Client: The target is a deazaflavin-dependent oxidoreductase of the nitroreductase family, from Geodermatophilaceae: MPAAFAVTNRLANPVLRRVLRSPLGARVGRRLAVVRYTGRRTGRPHELVVQYVRDGSTVWILVGAAERKTWWRNLTEPADVELWVAGAHLRARAVAVEGDAAGLATYRAVVPAAPADPAGVVLVRADVVAG

The starting minibinder is: SRPERIKALLRRMIARTQRAIARAERRGDERRARRLKRIAPVLGAMLIALMAATGSNSADMIQEEND

Here is the predicted structure of the unmutated complex.
């Protein structure tokens, strides 16, 4: 079951991206969003589905198992990104932060199952930009 | 609770669909296998969305390593 679940998850992500990019995203995307960022090395756009917590104009994104992933490394310096959050298409200034206790506490208030110890935890902080 | 019952139902439906795909492939029924393979991703997406909406930590599940 775990291996079969991993394969199902990989195939489900394109479906989720299409739904979350559409007007239906308002109904199914309470805690899921799409982030579109530019690859630092390639200059190419990339998109992925993320779980998020919104606090006012800030969208917090947890990088799951950050040691095994490279996408967040494109955001170690602040960068412009696009978000599809709750059916809205937004622009944001995003940066990856490690060990941010306040950000993690904000995230855990909505997602209690998130890691408790900020050490080694990477969050992407995306501040929504007007216009 | 109702959300947990729906999660359990979706997990069972995914498992049943995967078994049905395997059976269709063993029988050489390619048409049925293709139809079922279109359904499984939708069920997976529904489960992931529900888990995320109900406070599960879904970040590791949904973020691909090579994005």
């Amino acid at each position: 079951m775990p291996a079969a679940f991993a394969v199902t998850n990989r195939l489900a992500n394109p479906v989720l991206r299409r739904v979350l990019r559409s007007p239906l995203g308002a109904r199914v995307g309470r805690r899921l969003a799409v982030v579109r960022y530019t690859g630092r090395r390639t200059g190419r756009p990339h998109e992925l589905v993320v779980q998020y917590v919104r606090d006012g104009s800030t969208v917090w994104i947890l990088v799951g198992a950050a040691e095994r992933k490279t996408w967040w490394r494109n955001l170690t310096e602040p960068a412009d990104v696009e978000l599809w959050v709750a059916g809205a298409h937004l622009r944001a200034r995003a940066v990856a932060v490690e060990g941010d206790a306040a950000g993690l506490a904000t995230y855990r208030a909505v997602v209690p199952a998130a890691p408790a110890d900020p050490a080694g935890v990477v969050l992407v902080r995306a501040d929504v930009v007007a216009g | 609770s109702r959300p947990e019952r729906i999660k359990a139902l979706l997990r069972r439906m995914i498992a049943r669909t995967q078994r049905a795909i395997a059976r269709a492939e063993r029988r050489g029924d390619e048409r049925r296998a293709r139809r079922l393979k279109r359904i499984a991703p939708v069920l997976g997406a529904m489960l992931i969305a529900l888990m995320a909406a109900t406070g599960s930590n879904s970040a590791d599940m949904i973020q691909e390593e090579n994005d």

Consultant: The structures here are computed, so every effect on binding is a prediction, not a measurement.

Client: Tighter or looser binding after P41Y+N57F?

Consultant: Looser, by prediction. In the starting binder, Pro41 in helix 2 rests against target Leu11, and loop residue Asn57 lies against target Ala113 and Ala114. The variant has no reliable placement on the target. The aromatic rings may be too bulky, but neither can be blamed alone. The start remains the incumbent.

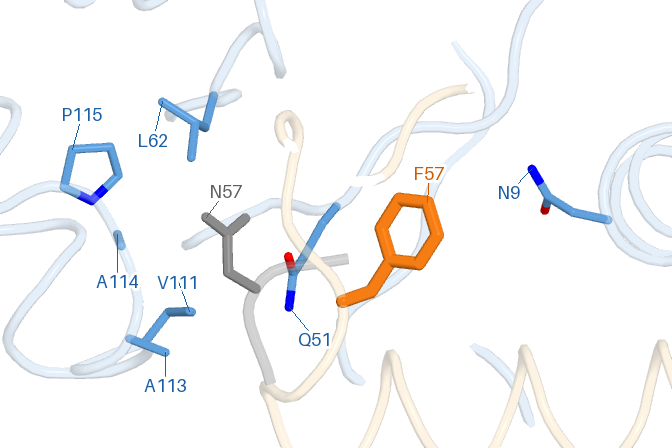
N57F laid onto the earlier design's pose near target Ala113 and Ala114, with the old side chain gray, the new one orange and target residues blue. The close-ups each come from a single predicted structure, whose polar contacts are dashed; a bond that most other predictions lack is treated as absent in the text.

Client: I only have budget for variants that improve binding. Does I48N qualify?

Consultant: It doesn't; predicted binding goes down. The binder's Ile48, in helix 2, contacts target Asn9 and Leu16. With asparagine the binding geometry is uncertain, though a polar amide is plausibly a poor partner for that leucine.

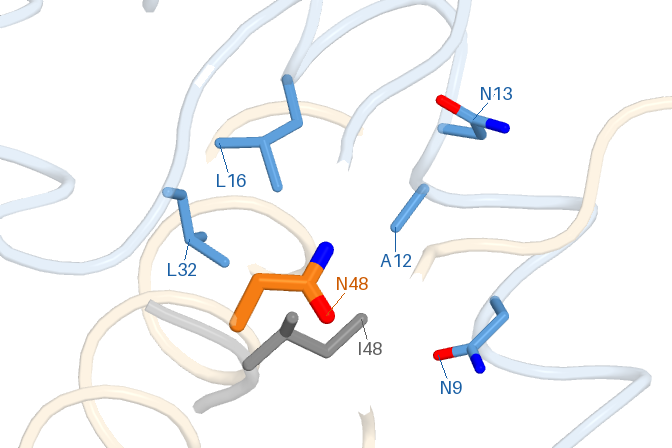
I48N beside target Asn9, Ala12 and Leu16.

Client: Quick sanity check on E64S: gain, loss, or wash?

Consultant: A predicted wash. Glu64 in the binder's loop only grazes target Arg10, Asn13, Lys69 and Trp71, and serine just brushes Lys69. The acid seems to contribute little despite the positive charges nearby. The incumbent stays.

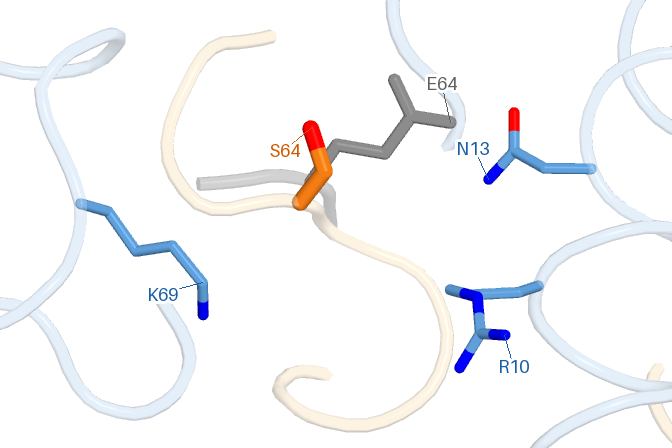
E64S with target Arg10, Asn13 and Lys69.

Client: Imagine the incumbent with only G44A+A45L added. How would its affinity compare?

Consultant: Lower affinity is expected. In binder helix 2, Gly44 skims target Thr8 and Ala12, while Ala45 sits against target Val15 and Leu16. The variant yields no trustworthy complex. Extra bulk may hold the two helices apart, but this step cannot say which change matters.

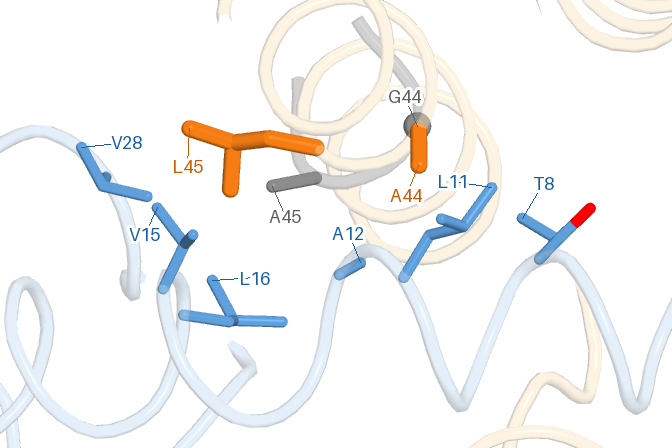
G44A+A45L facing target Thr8, Ala12, Val15 and Leu16.

Client: Categorise S58V: affinity-enhancing, affinity-reducing, or affinity-neutral.

Consultant: Affinity-enhancing, as modelled. The binder's loop residue Ser58 hydrogen-bonds to target Gln51 through its backbone. Valine keeps that bond and also lays its side chain against the glutamine, which probably explains the benefit: even a polar residue offers carbon atoms to cover. S58V is carried forward.

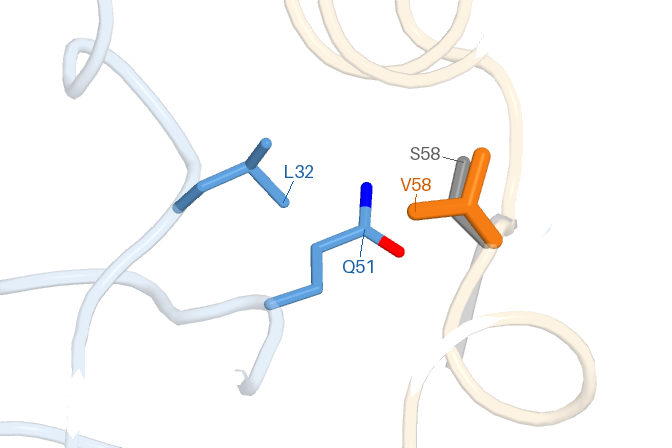
S58V next to target Leu32 and Gln51.

Client: Does A45F+M61N make the new incumbent tighter or looser?

Consultant: Looser, the prediction says. At binder position 45, phenylalanine keeps alanine's contact with target Leu16 but trades Val15 for Val28. In the binder's loop, Met61 touches target Phe5; asparagine retains that, reaches target Met1 and adds a backbone hydrogen bond to target Asn9. These contacts don't explain the loss, and neither change is kept.

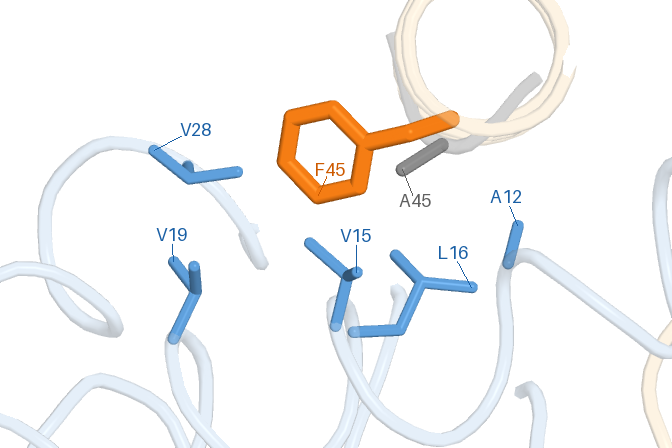
A45F among target Val15, Leu16 and Val28.

Client: With Val58 in the binder, does I48N earn a place in my budget?

Consultant: It doesn't; computed binding falls. The binder's Asn48 still meets target Leu16 but lacks isoleucine's contact with target Asn9. New contacts from binder Asp60 and Gln63 to target Ala65 and Leu48, respectively, don't compensate. Losing in both backgrounds suggests that this position prefers a hydrophobic side chain.

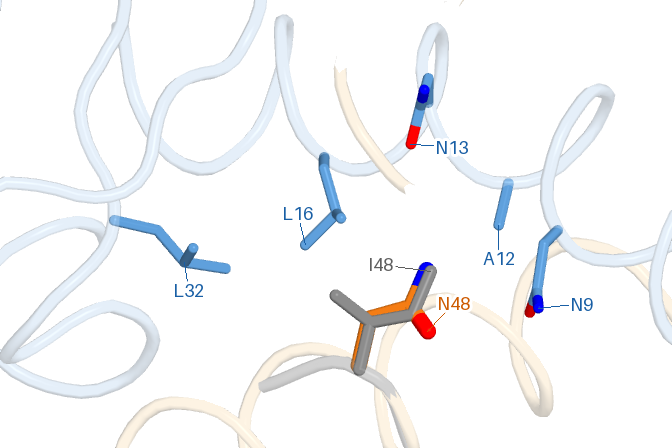
I48N with target Asn9, Asn13 and Leu16.

Client: And A52L: gain, loss, or wash?

Consultant: A large predicted loss. Ala52, in binder helix 2, nestles against target Leu32, and with leucine the binder can no longer be placed with confidence. The likely reading is that there is room for a methyl group and little more.

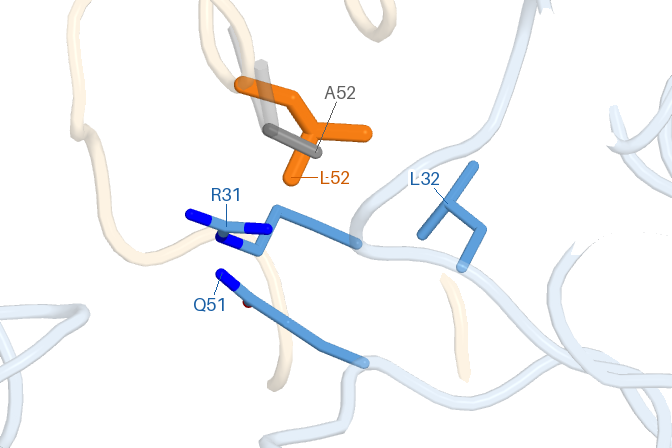
A52L near target Arg31, Leu32 and Gln51.

Client: Suppose the only difference from the incumbent is N66Y. How does affinity compare?

Consultant: It is expected to be roughly unchanged. Asn66, in the binder's tail, has only glancing contact with target Tyr37, His46, Thr70 and Trp71. Tyrosine leans on target Leu48 and makes a backbone hydrogen bond to Thr70, yet these additions bring no clear advantage. Asparagine stays.

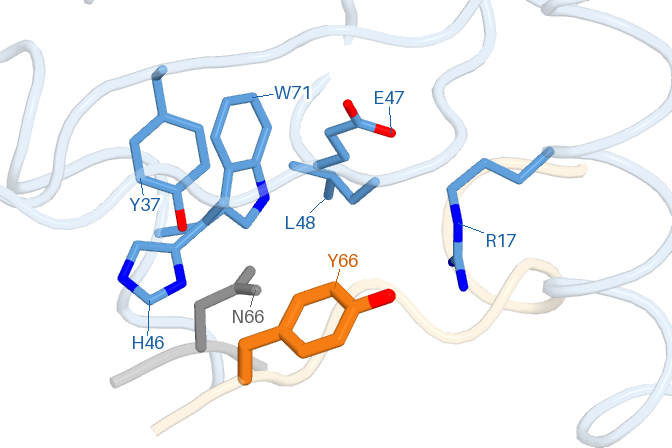
N66Y with target His46, Leu48 and Trp71.

Client: Is E64I affinity-enhancing, affinity-reducing, or affinity-neutral?

Consultant: Predicted to be enhancing. In the incumbent, binder Glu64 lies against target Arg10; isoleucine covers both Arg10 and Asn13. Binder Asp60 gains a salt bridge to target Lys69 while losing a hydrogen bond to the backbone of target Ala65. Binder Met61 adds a backbone hydrogen bond to target Asn9, and binder Gln63 meets target Leu48.

Since serine was neutral here earlier, the benefit probably comes from isoleucine's branched, nonpolar surface more than from removing the charge. E64I joins the incumbent.

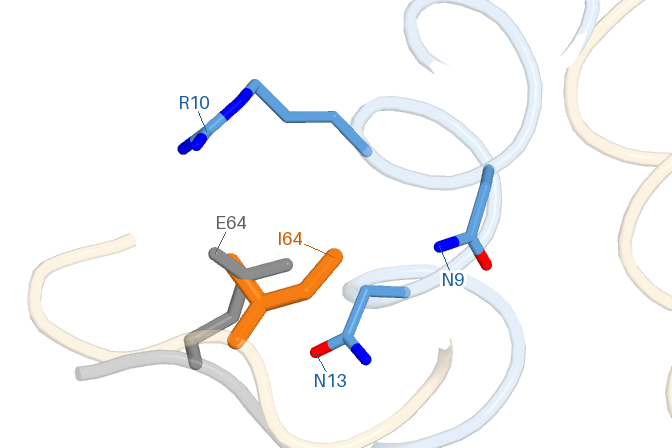
E64I beside target Asn9, Arg10 and Asn13.

Client: Tighter or looser after P41G?

Consultant: Tighter, as computed. Binder Pro41 presses on target Leu11, whereas glycine hardly reaches Leu11, Ala12 or Val15. Its neighbours engage instead: binder Lys37 meets target Leu11, and binder Val42 meets target Val15. Proline lacks the backbone hydrogen that a regular helix needs, so removing it may let helix 2 settle better, even though glycine is itself a weak helix former. P41G is kept.

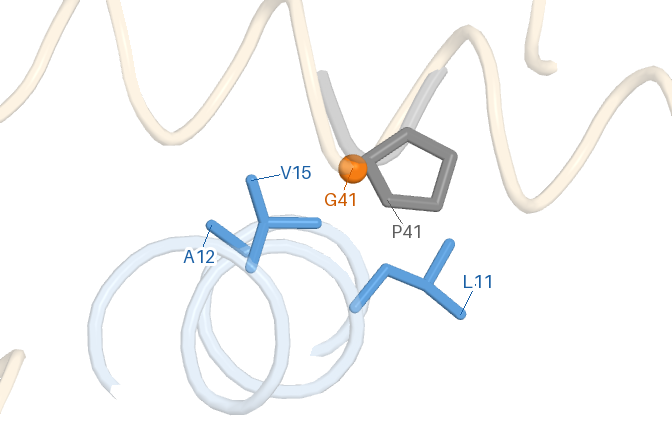
P41G opposite target Leu11, Ala12 and Val15.

Client: Does S56D qualify for my improvements-only budget?

Consultant: It doesn't; predicted binding is flat. Serine and aspartate at this binder loop position make the same backbone hydrogen bond to target Gln51, which may be why the side chain matters little. Binder Val42 loses touch with target Val15 at no evident cost. The incumbent stands.

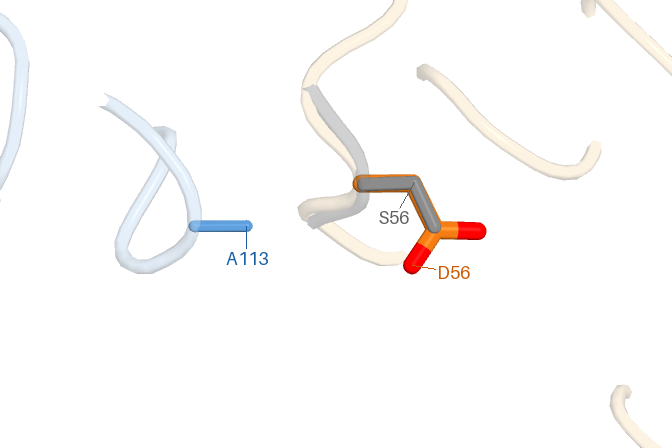
S56D near target Ala113.

Client: Quick check on I62F: gain, loss, or wash?

Consultant: A loss, and a large one by prediction. The binder's loop residue Ile62 lies across target strand residues Val49, Val50 and Gln51, with a backbone hydrogen bond to target Asn13. Phenylalanine reaches target Leu32 but gives up Gln51 and that bond. Binder Asp60 also loses its salt bridge to target Lys69, although hydrogen bonds form elsewhere along the loop. The ring seems to force a less favorable loop arrangement.

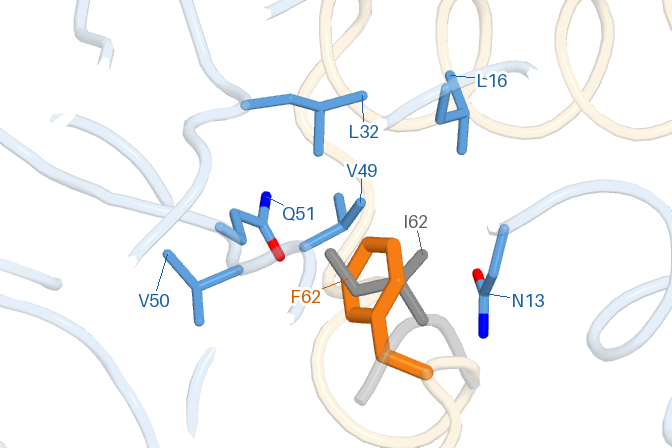
I62F among target Asn13, Leu32, Val49, Val50 and Gln51.

Client: Picture the incumbent with just A40L+A49M added. Where does its affinity land?

Consultant: Higher, according to the prediction. Both alanines in binder helix 2 scarcely reach the target. Leu40 turns a faint touch on target Thr8 and Leu11 into real packing, and Met49 extends to target Leu16, Val28 and Gly29, while binder Val42 leaves target Val15. The longer hydrophobic side chains probably fill spare room, though their shares can't be separated. Both are carried forward.

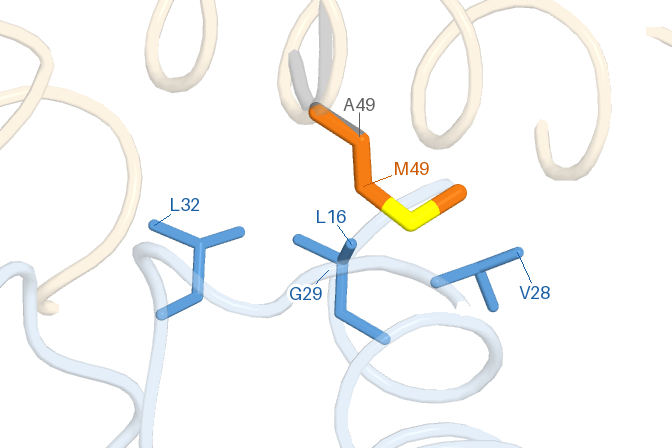
A49M with target Leu16, Val28, Gly29 and Leu32.

Client: Categorise S56E+I62V: enhancing, reducing, or neutral.

Consultant: Neutral for modelled affinity. Binder Glu56 preserves the backbone bond to target Gln51. Binder Val62 loses isoleucine's contact with Gln51 but keeps target Val49, Val50 and the bond to Asn13. Binder Gln63 also picks up target Val50, and binder Asp67 hydrogen-bonds to target His46. A smaller branched residue appears tolerable in this pairing, but the incumbent is unchanged.

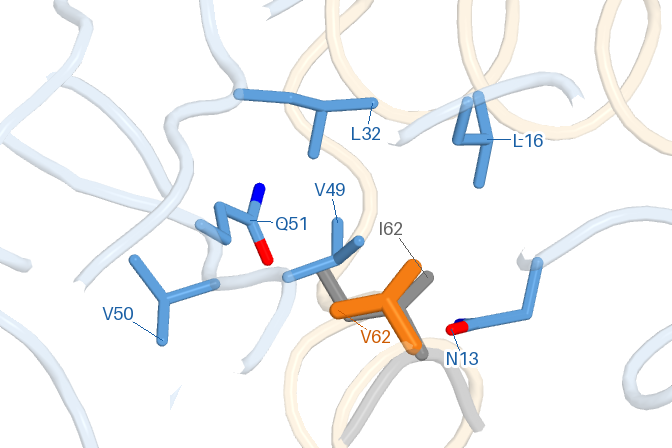
I62V beside target Asn13, Val49, Val50 and Gln51.

Client: Tighter or looser with I62S?

Consultant: Much looser, by prediction. Binder Ser62 keeps the backbone bond to target Asn13, still touches target Val49 and even hydrogen-bonds to its backbone. However, it loses target Val50 and Gln51, and binder Met49 slips off target Gly29. An extra hydrogen bond apparently cannot replace hydrophobic coverage of this strand.

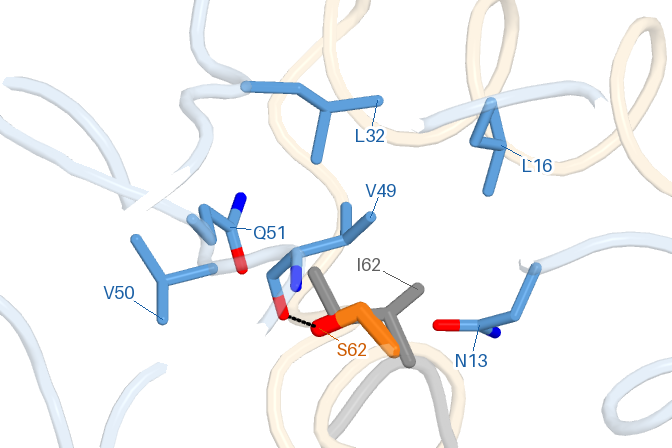
I62S with target Asn13, Val49 and Val50.

Client: Now that the binder has Leu40 and Met49, does I62F merit my budget?

Consultant: It doesn't; expected binding drops sharply. Phenylalanine again gains target Leu32 while losing the Gln51 contact and the Asn13 bond. Binder Asp60 loses salt bridges to target Arg68 and Lys69, and new backbone hydrogen bonds nearby don't make up for the damage. Better helix packing does not seem to rescue the loop.

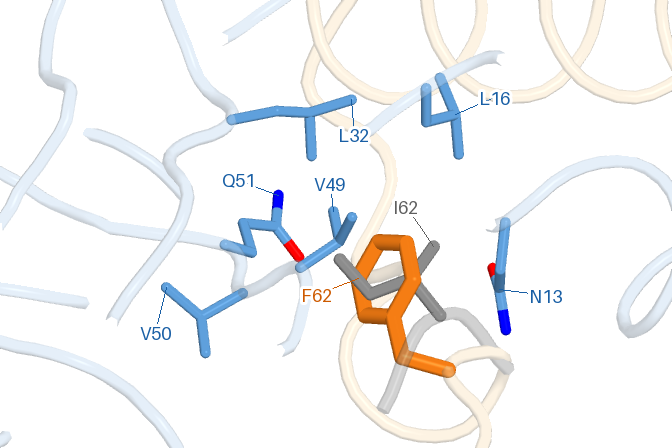
I62F near target Asn13, Leu32 and Val50.

Client: Is Q18M a gain, a loss, or a wash?

Consultant: A computed wash. Gln18, in binder helix 1, hydrogen-bonds to target Thr8 and the backbone of target Ala4. Methionine replaces those bonds with a nonpolar contact to Ala4, perhaps an even trade. Glutamine stays.

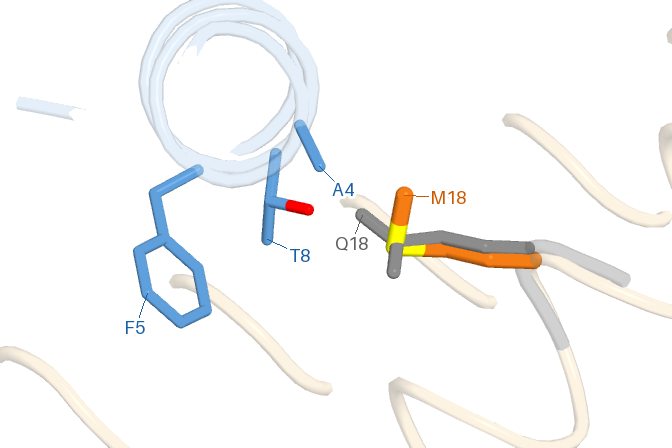
Q18M facing target Ala4, Phe5 and Thr8.

Client: Which design comes out best overall?

Consultant: The one carrying A40L+P41G+A49M+S58V+E64I. It is predicted to bind far better than the start, with a confidently modelled interface: SRPERIKALLRRMIARTQRAIARAERRGDERRARRLKRILGVLGAMLIMLMAATGSNVADMIQIEND

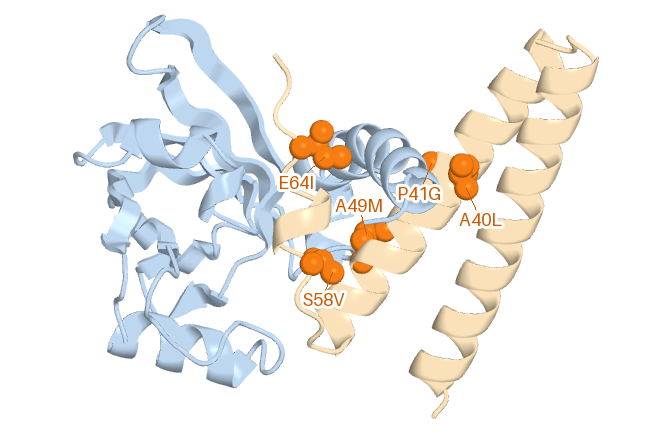
The whole final complex, with the target pale blue, the binder pale orange and side chains that differ from the start as orange spheres.

Client: So what does this target want from a binder?

Consultant: The predictions favor a hydrophobic helix face against target Leu11, Val15, Leu16, Val28 and Leu32, with size matched to each position. On the binder, that means Leu40 and Met49, supported as a pair, isoleucine at 48, alanine at 52, and glycine over proline at 41. Small residues also look safer at 44 and 45, though that evidence comes from combined changes.

They also favor a binder loop held by backbone hydrogen bonds to target Gln51 and Asn13, with branched nonpolar side chains at 58, 62 and 64. In the final model, binder Asp60 pairs with target Arg68 and Lys69, and binder Gln63 and Glu65 hydrogen-bond around target Trp71, though no step tests those residues. Binder positions 18, 56 and 66 tolerate the changes tried.

Avoid asparagine at binder position 48 and, above all, leucine at 52 or phenylalanine or serine at 62, which bring the largest predicted losses.